# Redesigning a minibinder for an Acinetobacter protein

The target is a glutathione S-transferase C-terminal domain-containing protein from an unclassified Acinetobacter.

Target sequence: MGYGHYDTAYEALIRTLTEASPYLCGEQFTAADVYLGAYLLFQSKMGQIKAHPSIEKYLNTLRERAMLKKSPIFF

Starting minibinder sequence: MSKKKRRFREVLRLMRELMKGKFKKKSPESYSKKEKQALRYARKLAKKEGFDVKEAEEMFQLIVGMGNEKAVIYAIEEFKNPN

Predicted complex (target, then binder):
Amino acid sequence: MGYGHYDTAYEALIRTLTEASPYLCGEQFTAADVYLGAYLLFQSKMGQIKAHPSIEKYLNTLRERAMLKKSPIFF
Amino acid sequence: MSKKKRRFREVLRLMRELMKGKFKKKSPESYSKKEKQALRYARKLAKKEGFDVKEAEEMFQLIVGMGNEKAVIYAIEEFKNPN
């Protein structure tokens, strides 16, 4: 078990999401948002990721898009 | 390398770290029909968006390796109906 490894990755996640503007690669929604966004939406719903304002802000950005698609993974 | 491509690679590095030790490596030969279809779309989208196809394939493989069917279904839905 890599003690501290997950915490380091979590800190990097927060930095990455804080820099989102509004998407991971800039102003355009890309495959990066699909993959990491899907992971984060699912992990957040399952209670598997520690809450943070930067995470919630980013997920809300994605949820605004999902209103057009009404995917179960968003709700 | 463009800012967009650099950020995409940074996202891949992040996913590797978040999922390290938590995913079960799965051969593409053992992918389900839905997973194989989603992989084909991942390649097509990466090429269309100007990203490295091998990096996009790795992101997809990390998601599948987590055994997260909802994430795979989400990826398929987004590729069919991009905004």
């Amino acid at each position: 078990m890599g003690y501290g490894h997950y915490d380091t990755a979590y800190e990097a996640l927060i930095r990455t999401l804080t820099e989102a503007s509004p998407y991971l690669c800039g102003e355009q929604f890309t495959a990066a948002d699909v993959y990491l966004g899907a992971y984060l939406l699912f992990q957040s719903k399952m209670g598997q990721i520690k809450a943070h304002p930067s995470i919630e802000k980013y997920l809300n950005t994605l949820r605004e898009r999902a209103m057009l698609k009404k995917s179960p993974i968003f709700f | 390398m463009s800012k967009k491509k650099r950020r995409f690679r940074e996202v891949l590095r992040l996913m590797r770290e978040l999922m390290k030790g938590k995913f079960k490596k799965k051969s593409p030969e053992s992918y389900s029909k839905k997973e194989k279809q989603a992989l084909r779309y991942a390649r097509k989208l990466a090429k269309k968006e100007g990203f490295d196809v091998k990096e996009a394939e790795e992101m997809f493989q990390l998601i599948v390796g987590m055994g997260n069917e909802k994430a795979v279904i989400y990826a398929i839905e987004e590729f069919k109906n991009p905004n």

All structures and binding effects here are computational predictions, not experimental measurements.

Step 1. The first mutation is A71R, in the binder's fourth helix, where alanine only grazes target A38. With A71R in place, predicted binding rises, and the variant becomes the running best. The arginine makes no lasting contact with the target, but binder F23 now meets target Q43 and binder F51 meets target C25. Any benefit therefore seems indirect, perhaps a small shift in how the binder sits.

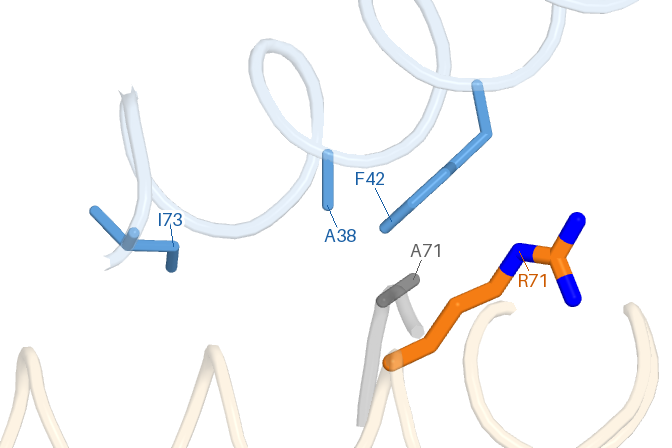
A71R near target A38, F42 and I73, with the old side chain in gray, the new one in orange and target residues in blue. These views use one predicted model apiece and draw its polar contacts as dashes; the text goes by what most predictions agree on, which may be fewer bonds.

Step 2. M59I replaces a methionine in the third helix that lies against target Y35. The variant, set against the running best, is predicted to be a much weaker binder and is dropped. Isoleucine still touches Y35, but binder F51 loses target C25 and T30. A side chain that branches close to the backbone may fit this spot less easily than flexible methionine.

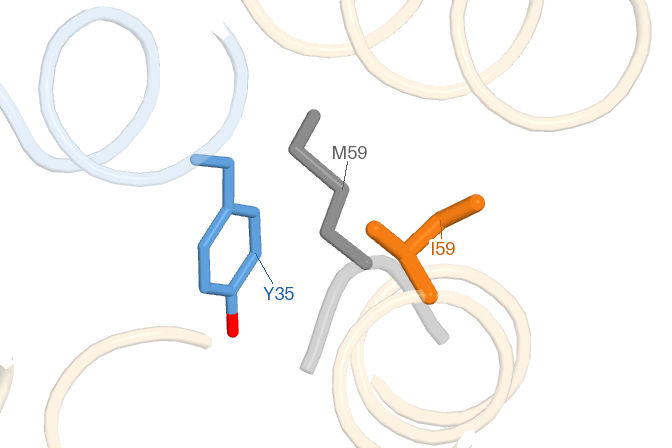
M59I beside target Y35.

Step 3. R7Y/M19F/A56F introduces aromatic rings in the first and third helices. Beforehand, binder R7 rests on target C25, M19 rests on target Y39, and A56 just brushes target Y35. The modelled interface is likely far worse than that of the running best, so the mutations are discarded. Y7 keeps C25, F19 adds target Q43, and F56 packs against Y35, while binder L14 loses target T16 and binder M15 loses Y35. The added bulk may displace the first helix, though no single mutation can be blamed.

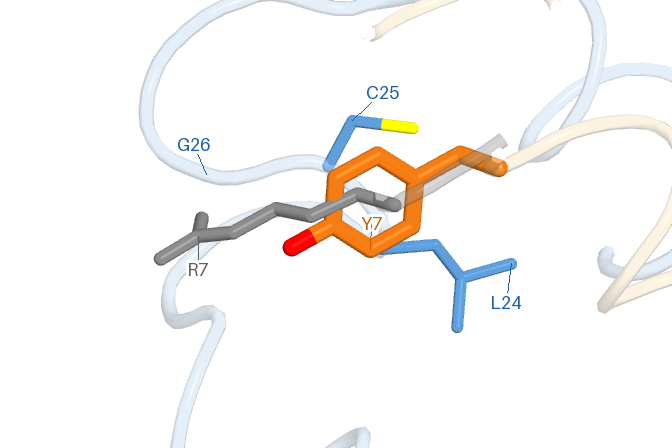
R7Y with target L24, C25 and G26.

Step 4. M15Y/E49Q/M59F alters each of the first three helices. Binder M15 touches target Y35 and L36, M59 touches Y35, and E49 lies on target T30 while hydrogen bonding to the backbone of target A31. For this variant, predicted binding deteriorates sharply, and the running best stands. Q49 keeps the old contacts and adds a hydrogen bond to the backbone of target F29. Y15 trades Y35 for target Y39, and F59 stays on Y35. Crowding by the new rings is plausible, but their effects cannot be separated from that of Q49.

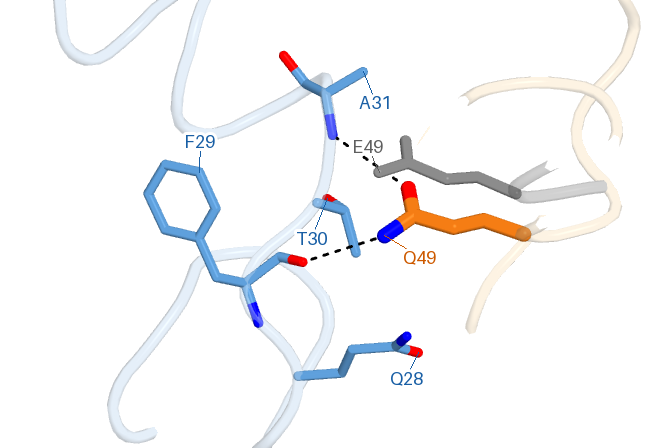
E49Q with target Q28, F29, T30 and A31.

Step 5. L14F enlarges a first-helix leucine that nestles among target A9, A12, L13 and T16. Compared with the running best, the variant is predicted to bind far more weakly and is set aside. Phenylalanine retains only A12 and L13, and nearby binder V11 loses target A32. The ring is hydrophobic too, but probably too large and flat for this part of the target's helical surface.

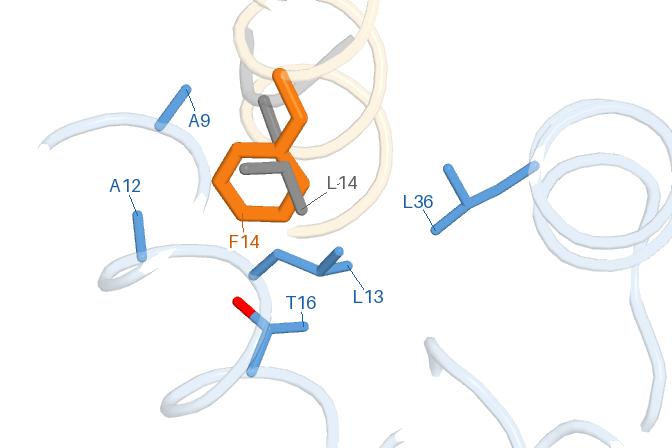
L14F among target A9, A12, L13, T16 and L36.

Step 6. R7Q/E17R/F23L changes the first helix and the loop after it. Binder R7 contacts target C25, E17 skims target H5 and A9, and F23 leans on target Q43. With these mutations in place, predicted binding falls, and they are not kept. Q7 holds C25, and R17 packs on A9 and hydrogen bonds to the backbone of target D7 and T8, but L23 has no stable partner. The new hydrogen bonds apparently do not offset the losses, which include binder F60's contact with target Y35.

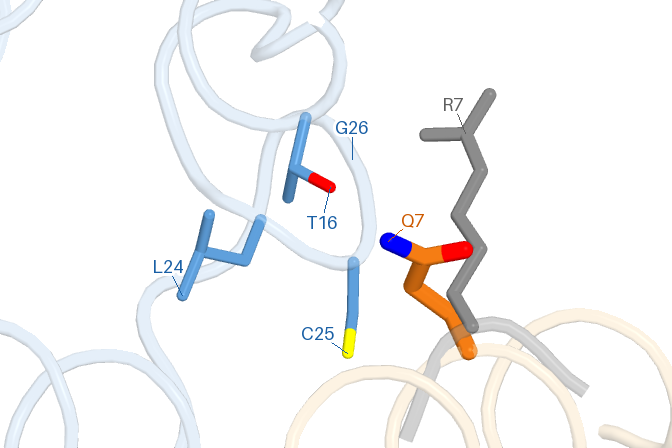
R7Q with target T16, L24, C25 and G26.

Step 7. M59L returns to the third-helix methionine on target Y35. The variant is expected to be a weaker binder than the running best and is not adopted, although the drop is smaller than with isoleucine. Leucine also touches Y35, so the contact alone does not explain the difference. Both substitutes are branched and similar in size to methionine, which suggests that shape matters here.

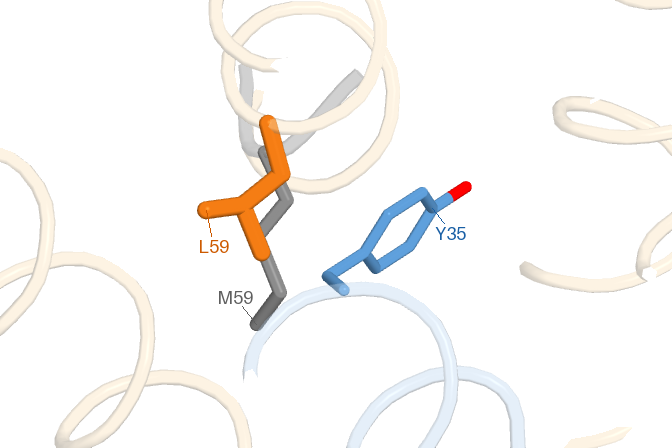
M59L beside target Y35.

Step 8. F60V shrinks the neighboring residue, which also lies against target Y35. Its modelled interface is likely about equal to that of the running best, which keeps F60. Valine still reaches Y35, while small contacts come and go elsewhere. An aromatic ring seems unnecessary at this position, since a smaller nonpolar group serves about as well.

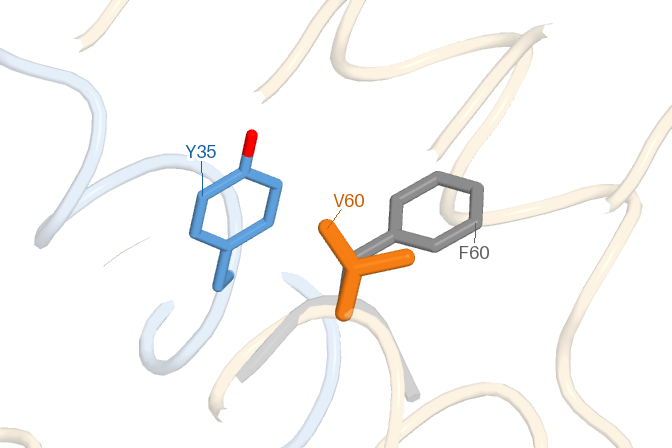
F60V beside target Y35.

Step 9. M15V/E17S/Y74I puts smaller residues in the first and fourth helices. Binder M15 sits on target Y35 and L36, E17 lightly touches target H5 and A9, and Y74 packs against target I73. For this variant, computed binding deteriorates greatly, and it is abandoned. V15 reaches only L36, S17 merely grazes A9, and I74 meets target I73, F74 and F75. Valine may be too short to cover Y35, but the other mutations could also contribute.

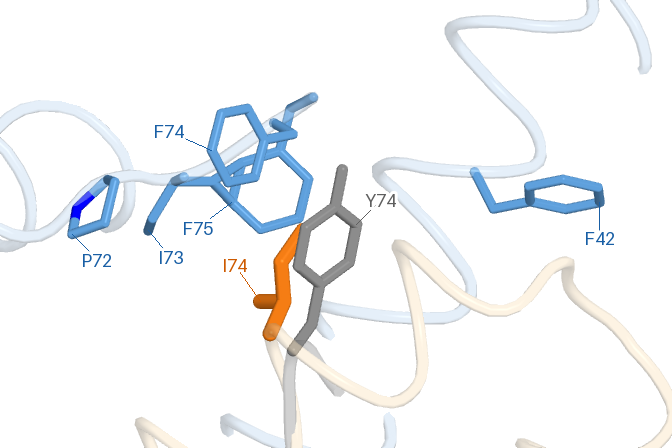
Y74I with target F42, P72, I73, F74 and F75.

Step 10. F60K puts lysine in place of the third-helix phenylalanine on target Y35. Against the running best, the variant is predicted to bind much more weakly and is dropped. Lysine still touches Y35, but binder L18 loses target L13, and binder E10 comes close to the similarly charged target E19. Since valine is tolerated at position 60, the likely problem is a charge beside a nonpolar patch rather than loss of the ring.

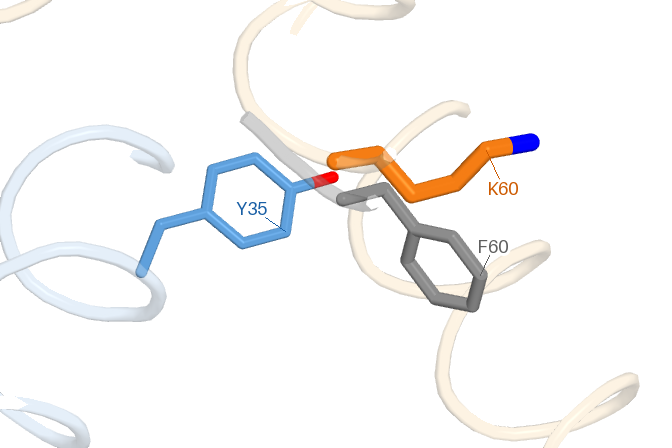
F60K beside target Y35.

Step 11. L18D places an acid in the first helix, where leucine contacts target Y6, A9, L13 and Y39. With L18D in place, predicted binding stays about level, and the running best retains leucine. Aspartate gives up A9 and L13, keeps both tyrosines, and hydrogen bonds to target Y39 and Q43. These polar partners may compensate for the lost hydrophobic packing, an option that lysine does not show at position 60.

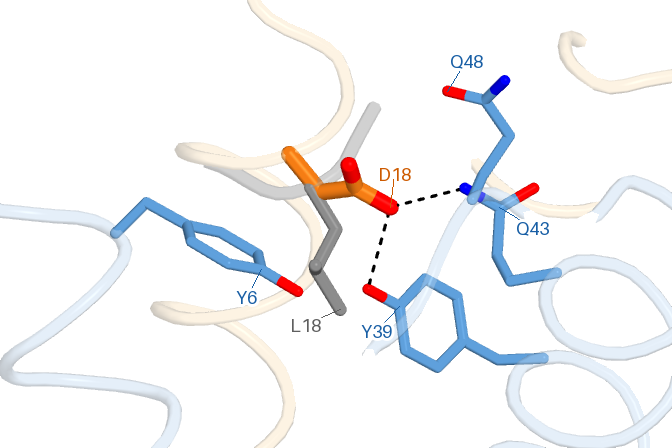
L18D with target Y6, Y39, Q43 and Q48, with the old binder laid onto the new pose.

Step 12. M15L replaces the first-helix methionine that lies on target Y35 and L36. The variant is predicted to be a stronger binder and becomes the running best, carrying A71R with it. Leucine keeps both contacts and adds target Y39. It probably matches this nonpolar surface well, and unlike the tyrosine and valine tried earlier in combinations, it stays in touch with Y35.

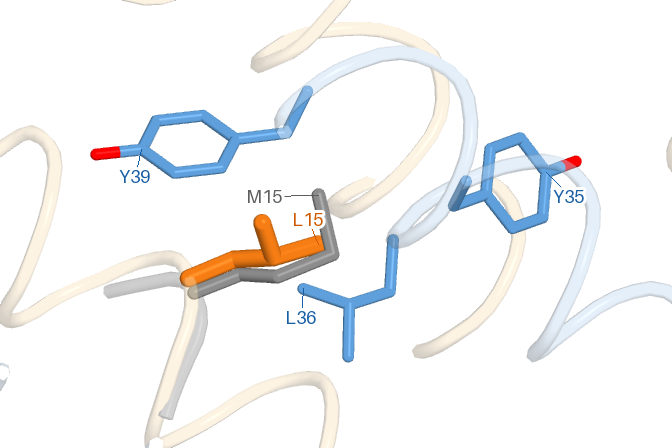
M15L with target Y35, L36 and Y39.

Step 13. M59A/R71A/F79L trims the third and fourth helices and undoes the first mutation. Binder M59 touches target Y35, R71 sits near the likewise positive target K45, and F79 packs against target A31 and V34. The modelled interface is likely better than that of the running best, and all three mutations are carried forward. A59 keeps Y35, A71 meets target F42, and L79 lies on V34 and Y35. Binder Y74 also gains target L41 and F42. Smaller side chains may let these helices settle closer, and the repulsion at position 71 is gone, although binder K70 now approaches K45. No one mutation can take the credit.

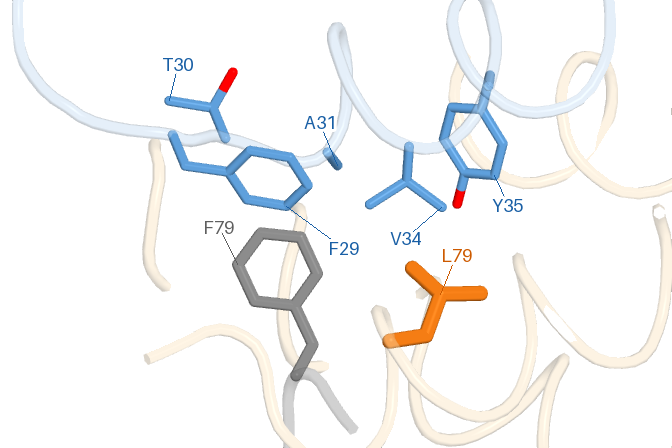
F79L with target F29, T30, A31, V34 and Y35.

Step 14. E77H changes a fourth-helix glutamate that has no persistent contact with the target. For this variant, predicted binding remains essentially unchanged, so E77 stays. Histidine reaches target S71, P72 and I73 near the end of the chain. That stretch may be too mobile or exposed for extra contact to count for much.

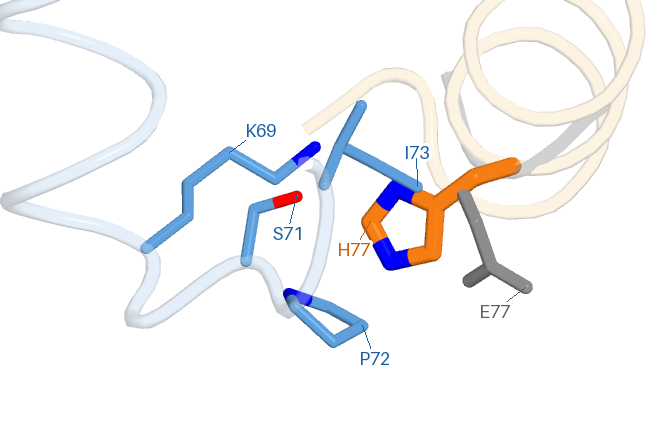
E77H with target K69, S71, P72 and I73.

Step 15. I73V shortens the binder's I73, a fourth-helix residue that touches the target's own I73. The variant and the running best are predicted to bind about equally, and isoleucine is retained. Valine has no steady contact with the target, which suggests that this contact contributes little, in keeping with the previous step.

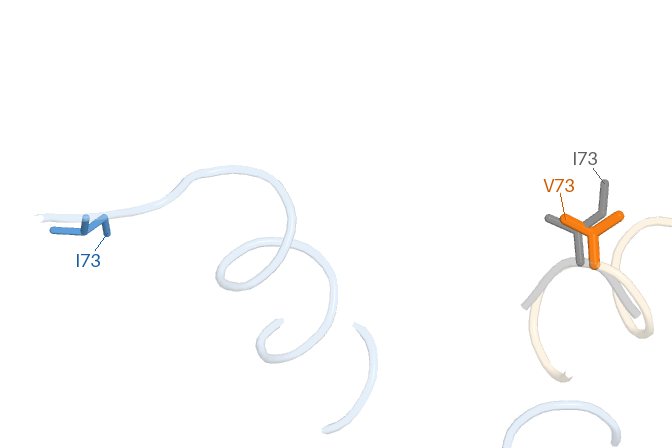
Binder mutation I73V beside target I73.

Step 16. F51L/F60Y/I63L changes the third helix and the loop before it. Binder F51 covers target C25, T30 and A31, F60 touches target Y35, and I63 spans Y35 and target A38. With these mutations in place, predicted binding falls steeply, and the running best is unchanged. L51 only skims A31, Y60 stays on Y35, and L63 keeps A38 but loses Y35. Thinner packing at both sites is a plausible cause, though the individual effects are unresolved.

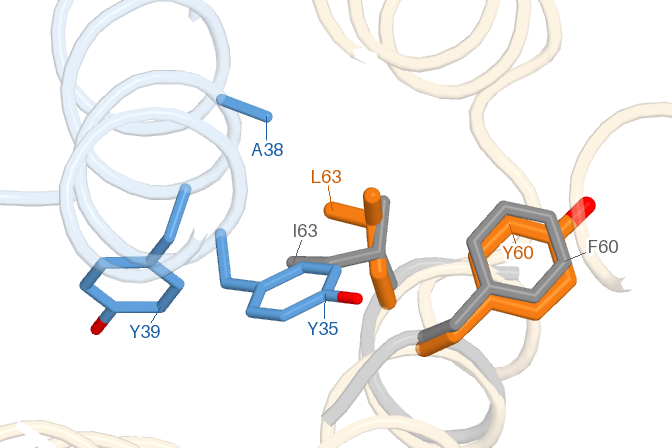
I63L and F60Y with target Y35, A38 and Y39.

The best design overall comes from step 13 and differs from the start by M15L/M59A/F79L. Its modelled interface is confident, and it is predicted to bind far better than the starting design.

Final sequence: MSKKKRRFREVLRLLRELMKGKFKKKSPESYSKKEKQALRYARKLAKKEGFDVKEAEEAFQLIVGMGNEKAVIYAIEELKNPN

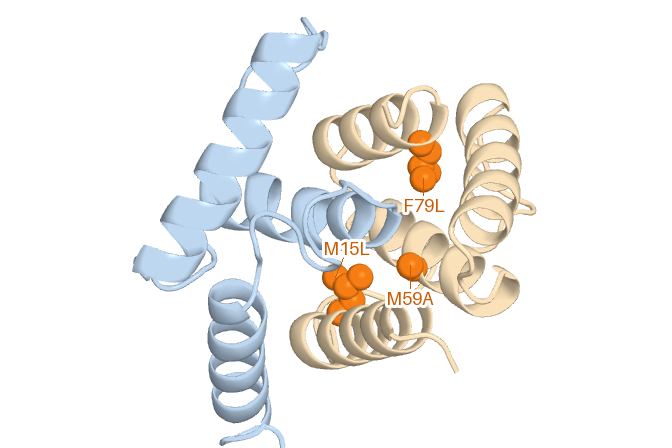
The final complex, with the target in pale blue, the binder in pale orange and side chains that differ from the start as orange spheres.

The predictions favor close, nonpolar packing around target Y35, supplied by binder F8, L15, A59, F60, I63 and L79. Leucine suits position 15, and position 60 accepts phenylalanine or valine. Alanine at 59 and 71 and leucine at 79 are supported only as a set. Further along the target, binder L14 fits against A12, L13 and T16, while position 18 accepts either leucine or an aspartate that finds hydrogen-bonding partners.

The final model also has binder F51 covering target C25, T30 and A31, and binder Y74 against target A38, L41, F42 and F75. Salt bridges join binder R7 to target E19 and binder E78 to target R65 and K69, and binder E49 hydrogen bonds to the backbone of target A31. These look worth keeping, although none is tested alone.

The predictions argue against phenylalanine at binder position 14, isoleucine or leucine at 59, and lysine at 60. Combinations that add several aromatic rings also fare poorly, and contacts gained or lost at positions 77 and 73 make little predicted difference.